User: An arginine stands out among the valines on the strands of this site, in a BON domain-containing protein from Rhizobium. How does my nanobody meet it?

Target: MVFKERTFFGTDPGDVAADQPADLEARVADTLAAMRDIEASDVSVVSRGNTIVLSGFIGSPDEADRAVEAAKSVEGVNEVVNQLTIPEMRN

Starting nanobody: DVQLVESGGGLVQPGGSLRLSCAYSGSVSNFVFLDWYRQAPGKERELVAGILHNPNIPADSTNYADSVKGRFTISRDSAKNTVYLQMNSLKPEDTAVYYCNAEGFPGGGEYDYWGQGTQVTVSS

Predicted structure:
């Protein structure tokens, strides 16, 4: 049960590099969740290597810009792709 | 509905070259990753080369597994809806089934499509 998160498995020296992509996703997600000037509850964070994709929904273009910049500030992130959607008023 | 179809595999001698093609249907503008993977018998599928498409950046970014750097080149032709893998200086360890993959997250979704694979065999 300890280390039940399959995204972290760094105790076997013979493994491929630890689950760095999942660890990076978690660190970016935590950073976004801690921000007080965006609502991140509907934002999804996906990583491939050192690239972060932000997807899901956010309230405004300004919030999206802040989320992108915050994700870029996380150690290990080389590039952020913005695929966030800003919900529009329903017809 | 998206389909990916690989072609261009075959038997080639060590030191030879092949160009793989991945034809896709549907809109690629919704995808972020356009990649080639390979899987040798009894081994796990591994990333060989990838294209990162970031709409805010005019040029695509590419990356390669260390084992193929300098020998393989990934590219795409958006007008033909095709991703290519040019493989030069082929070695027996390049023998595998090669798969193309497209992944994106438009509208809060998760889209991950794979082709059927094309066999590459490098043998004397």

Advisor: With each chain numbered sequentially, that arginine is target R48. It forms salt bridges with binder D35 and E103, while binder F33 lies against it. Binder V32, F33 and F105 cover target valines, and CDR2 reaches target E79. All structures and outcomes here are computed predictions, and none is confirmed by experiment. This nanobody is the first baseline.

User: What does F33→Y/G107→D do?

Advisor: The design ranks far worse. In the baseline, F33 in CDR1 rests on target R48 and V53, and G107 in CDR3 grazes target F57 and T85. A new hydroxyl or charge may be hard to accommodate, but the variant has no reliable placement to show which matters.

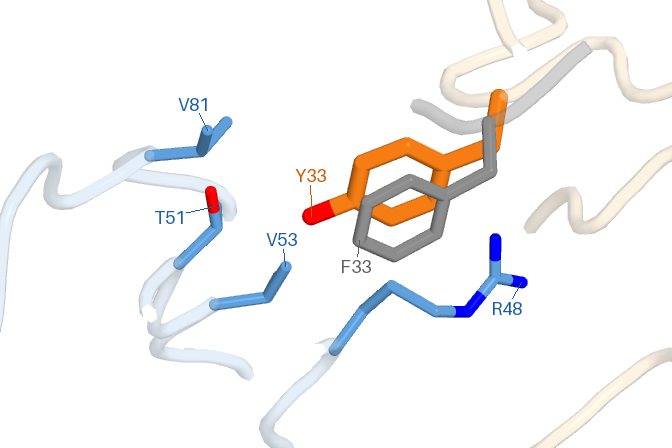
F33→Y is overlaid on the baseline pose, with the old side chain gray, the new one orange, and target R48, T51, V53 and V81 blue. The close-ups each come from a single predicted structure, whose polar contacts are dashed; some don't hold up in repeat predictions, and the text doesn't count them.

User: And N54→D/F105→I?

Advisor: The modelled interaction gets weaker. Binder N54 hydrogen-bonds to target E79 and the V80 backbone, while binder F105 covers target V46 and V53. The new pose is uncertain, but aspartate would remove a donor and face an acid, and isoleucine offers less surface than a ring.

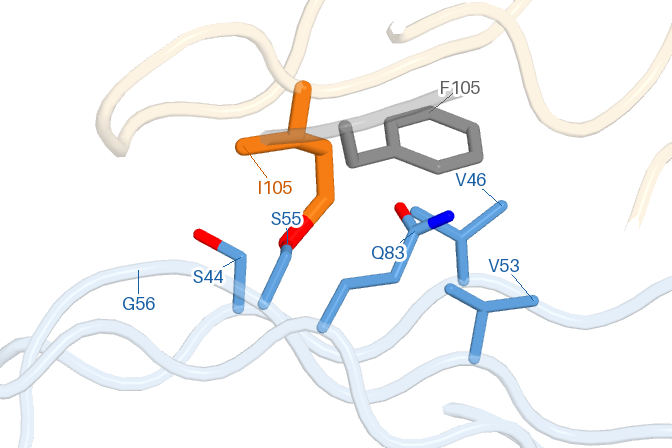
F105→I is shown with target residues including V46, V53 and Q83.

User: What about L52→F/F105→L?

Advisor: It ranks far worse. L52 in CDR2 normally fits against target T51 and E79. A ring may crowd that spot, or leucine at binder 105 may cover the target valines poorly. Without a dependable pose, both remain inferences.

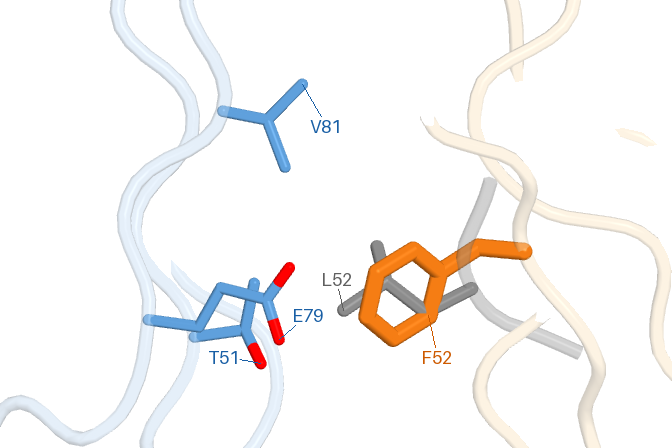
L52→F is overlaid on the baseline pose near target T51, E79 and V81.

User: How does L52→R/F105→I fare?

Advisor: The modelled interaction gets much weaker. Arginine could in principle pair with target E79, but no convincing arrangement emerges. The design also gives up the binder's F105 ring, so arginine cannot be blamed alone.

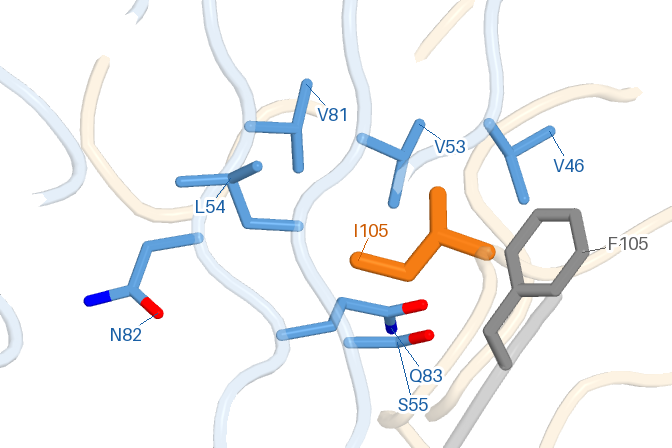
F105→I is laid onto the baseline pose beside target V46, V53, S55 and Q83.

User: And F33→H/G107→T?

Advisor: This ranks far worse. Histidine is more polar than the phenylalanine lying on target R48 and V53, and threonine restricts a loop position where glycine bends freely. Either could matter, and the new contacts are unresolved.

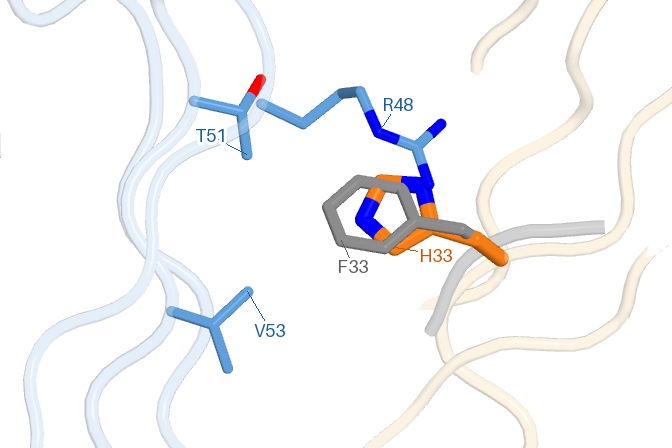
F33→H is overlaid on the baseline pose with target R48, T51 and V53.

User: What happens with F105→Y/G108→A?

Advisor: The design ranks worse. Tyrosine would bring a hydroxyl toward target V46 and V53, and alanine adds a methyl where binder G108 skims target G56 and F57. CDR3 may have little spare room, though the variant cannot be placed with confidence.

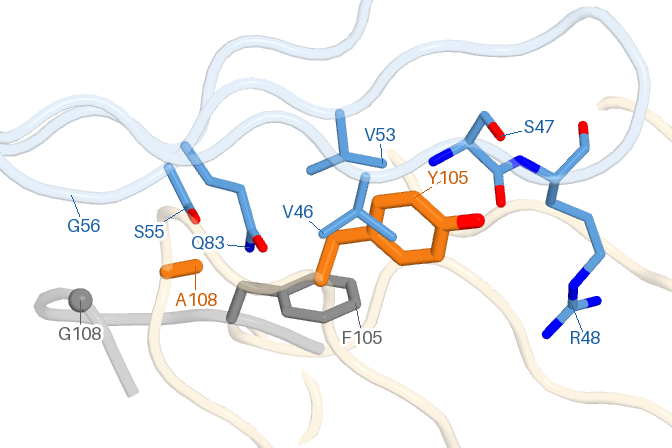
F105→Y/G108→A is laid onto the baseline pose near target V46, V53, G56 and Q83.

User: And G107→L/G108→I?

Advisor: The modelled interaction weakens. Both binder glycines only brush the surface around target F57. Larger hydrophobic groups might fill that space, yet no reliable pose results, perhaps because the loop needs glycine's flexibility.

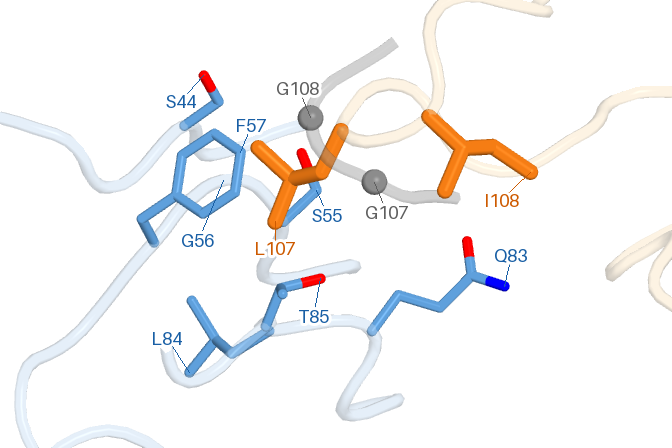
G107→L/G108→I is overlaid on the baseline pose by target G56, F57 and T85.

User: What does N54→F/P106→D give?

Advisor: It ranks worse. Phenylalanine cannot reproduce the binder asparagine's side-chain hydrogen bonding near target E79 and V80, whereas binder P106 has only a glancing contact with target Q83 to lose. That suggests the N54 edit is costly, but the pose is uncertain and neither edit is isolated.

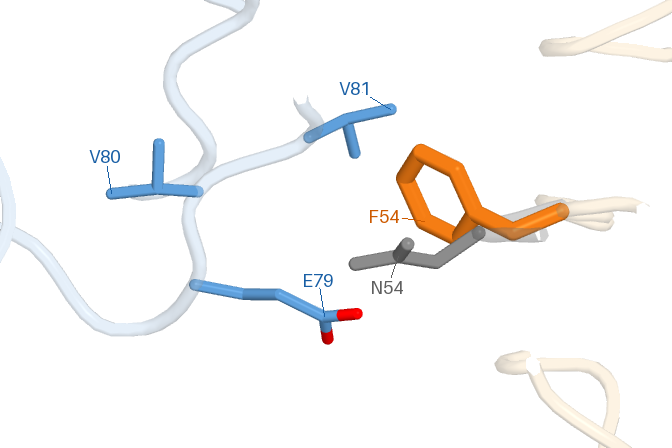
N54→F is laid onto the baseline pose beside target E79, V80 and V81.

User: How about I57→K/E103→Q?

Advisor: This ranks better and becomes the baseline. Binder K57 lies against target E79 as isoleucine does, and its positive charge may suit that acid, although no salt bridge appears. Binder Q103 gives up the bridge to target R48, so that pairing seems dispensable. The pose shifts, and binder F105 gains packing against target Q83. The credit cannot be divided between the edits.

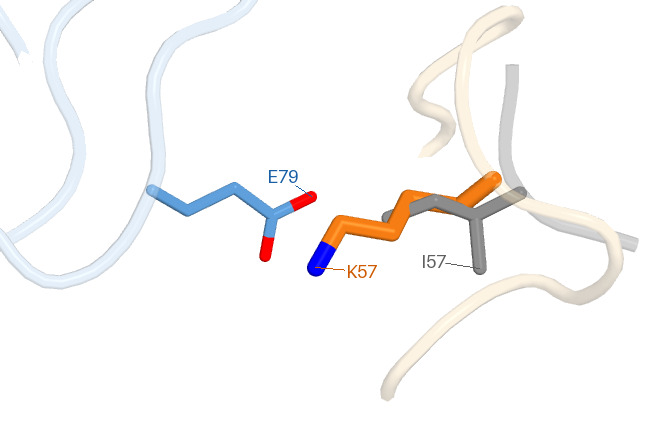
I57→K is shown by target E79, with the old binder laid onto the new pose.

User: And L52→G/D112→G?

Advisor: The modelled interaction gets weaker. Glycine loses the leucine's contacts with target T51 and E79, while binder 112 has no lasting contact in either form. The binder shifts and finds new contacts through N30, P55 and Q103, but its N54 leaves target V80 and V81, and its K57 leaves target E79. The leucine may help hold CDR2 in place.

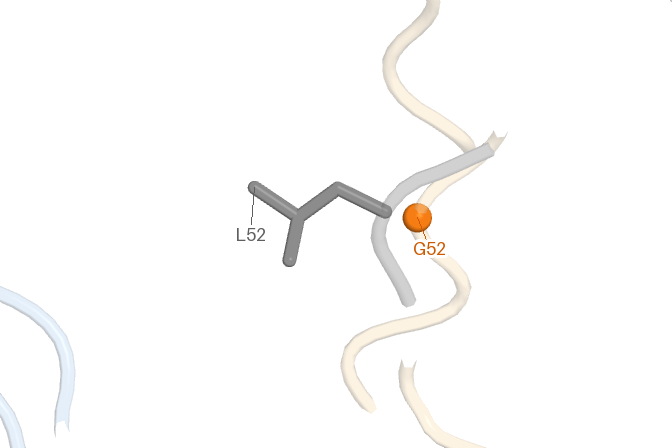
L52→G is shown with the old binder laid onto the new pose and no target residue near enough to draw.

User: What about D35→Q/Q103→L?

Advisor: The design ranks worse. Binder 35 trades its salt bridge to target R48 for a faint touch on target F9, and binder L103 only grazes the arginine. In the shifted pose, binder F33 and L47 gain contacts with target F9 and F8 respectively, while CDR3 loses contacts at target S55, Q83 and T85. Leaving the arginine without an acidic partner is a plausible cost.

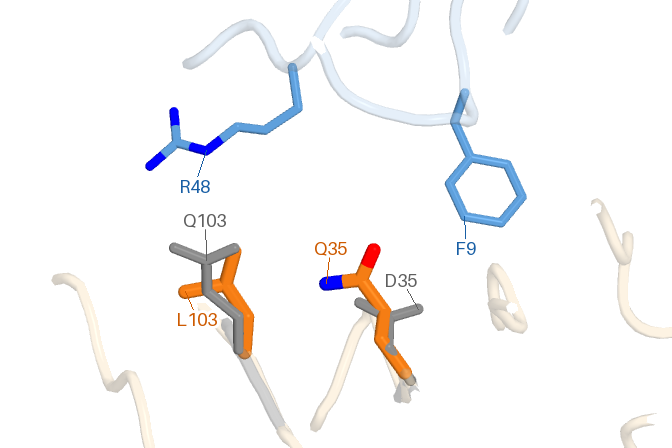
D35→Q/Q103→L is shown near target F9 and R48, with the old binder laid onto the new pose.

User: What does L34→Q/N56→T do?

Advisor: The modelled interaction gets stronger, and both edits join the baseline. Neither new residue holds a target contact, and the light touch of binder N56 on target N82 disappears. As the pose shifts, binder N30 gains a backbone hydrogen bond to target Q83, while binder K57 and F105 lose packing on target E79 and Q83 respectively. These contacts do not readily explain the gain.

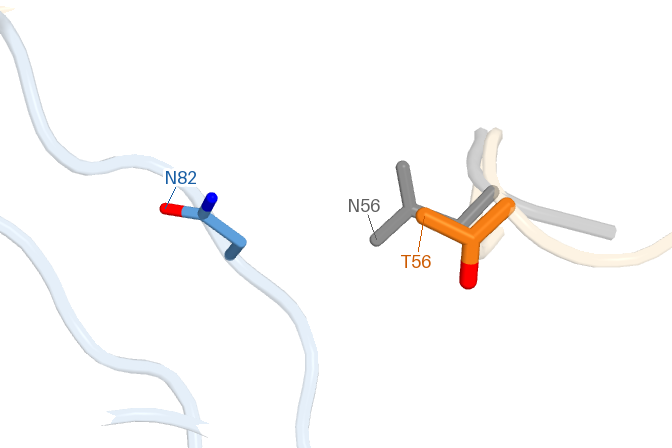
N56→T is shown beside target N82.

User: And V28→I/P106→D?

Advisor: It ranks better and is carried forward as the baseline. Binder 28 stays off the interface. Where proline only brushes target Q83, binder D106 forms a backbone-to-backbone hydrogen bond with target G56. Proline lacks an amide hydrogen and constrains the chain, so its removal may matter more than the new charge, though the edit is not isolated. Binder F105 regains packing on target Q83, but binder N30 and F105 lose their hydrogen bonds to it, and binder L52 leaves target E79.

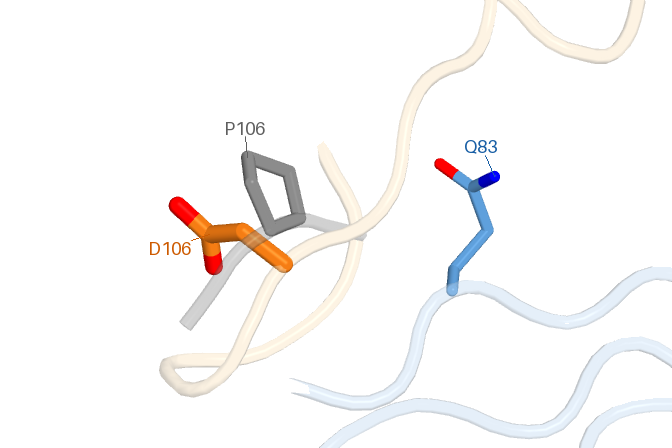
P106→D is shown beside target Q83.

User: How does L52→F/G108→A fare?

Advisor: It ranks far worse. Binder L52 now nestles against target F9 and T51, while binder G108 makes no persistent contact. The variant has no trustworthy pose, but an oversized ring or a stiffer CDR3 could be responsible.

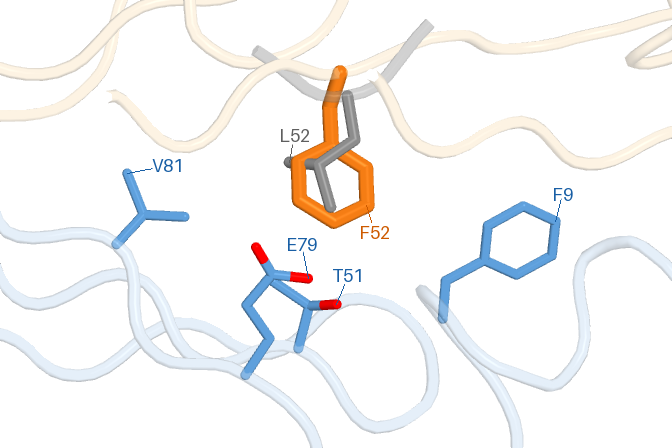
L52→F is shown with target F9, T51, E79 and V81.

User: And L52→F/H53→R?

Advisor: The modelled interaction is much weaker. Binder H53 only skims target V81, and the new contacts are unresolved. Phenylalanine at binder 52 has now fared badly with three different partner edits, which suggests it fits poorly beside target T51.

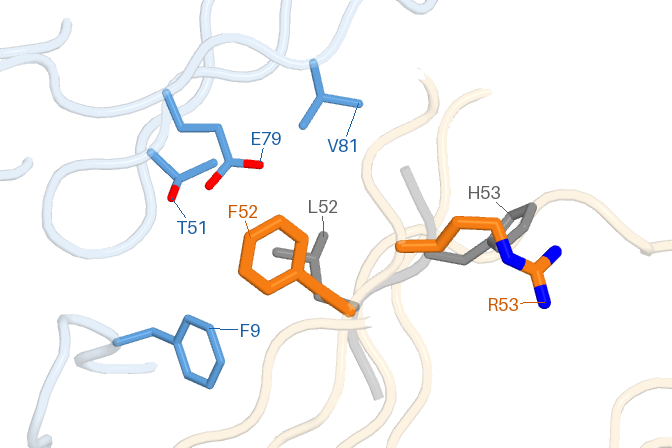
L52→F/H53→R is shown near target F9, T51, E79 and V81.

User: What happens with N54→Y/K57→Y?

Advisor: The design ranks far worse. It removes the binder amide that bonds to target E79 and V80, along with a lysine lightly touching that glutamate. Two large rings may not fit along this strand, although no reliable placement confirms that.

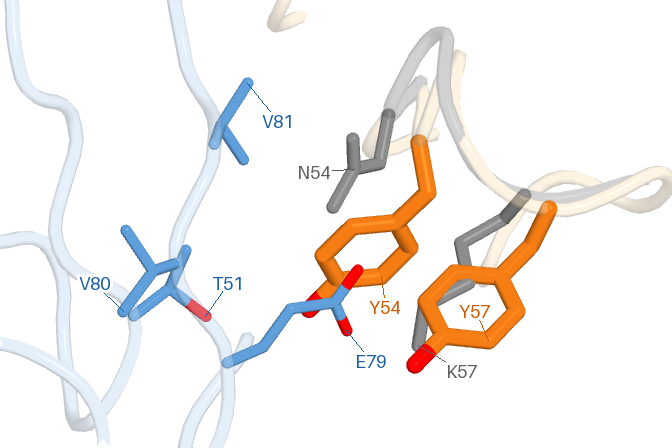
N54→Y/K57→Y is overlaid on the baseline pose by target T51, E79, V80 and V81.

User: What about V32→N/I51→F?

Advisor: The modelled interaction gets far weaker. Binder N32 keeps the valine's contact with target Q83 but loses target V81, and binder F51 loses the isoleucine's slight touch on target F9. The pose shifts so that binder Y37, N101 and Q103 hydrogen-bond to target R48, while binder D106 separates from target G56. The new polar contacts apparently do not make up for those lost.

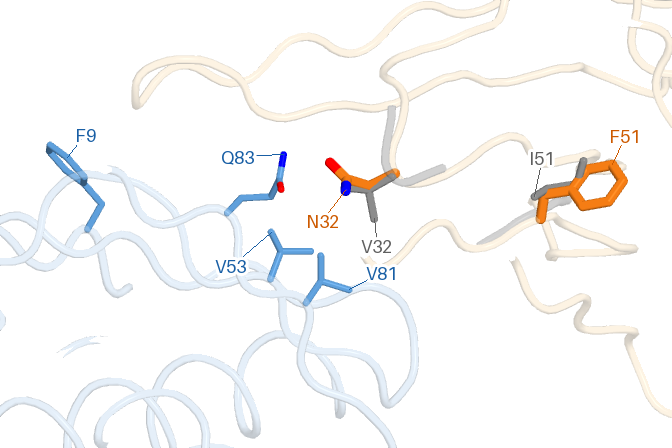
V32→N/I51→F is shown with target F9, V53, V81 and Q83.

User: Which design ranks best overall?

Advisor: The one carrying V28→I/L34→Q/N56→T/I57→K/E103→Q/P106→D. It ranks far better than the start, and its interface is predicted with moderate confidence.

Its sequence: DVQLVESGGGLVQPGGSLRLSCAYSGSISNFVFQDWYRQAPGKERELVAGILHNPTKPADSTNYADSVKGRFTISRDSAKNTVYLQMNSLKPEDTAVYYCNAQGFDGGGEYDYWGQGTQVTVSS

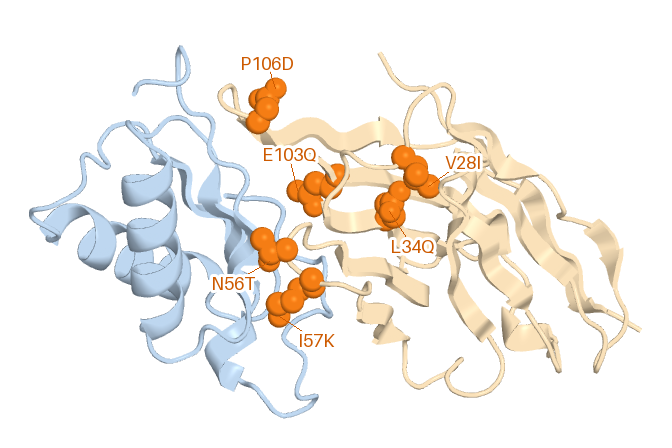
The whole complex is shown with the target pale blue, the binder pale orange, and side chains that differ from the start as orange spheres.

User: What does this target want from a binder?

Advisor: The predictions favor hydrophobic cover for its strands: binder V32 on target V81 and Q83, a phenyl ring at binder 33 on target F9, R48 and V53, and another at binder 105 on target V46, V53 and Q83. Leucine suits binder 52, against target F9 and T51, while framework L47 and N63 meet the target loop from T7 to F9.

Around that core, they favor an acid at binder 35 for target R48, a small amide at binder 54 for target E79 and V80, and a backbone at binder 106 that can bond with target G56. A second acid at binder 103 appears unnecessary.

Because the edits come in pairs, the cautions are inferences. The predictions lean against polar replacements at binder 32 and 33, a ring, arginine or glycine at 52, an acid or ring at 54, losing D35 or F105, and adding side chains to G107 and G108.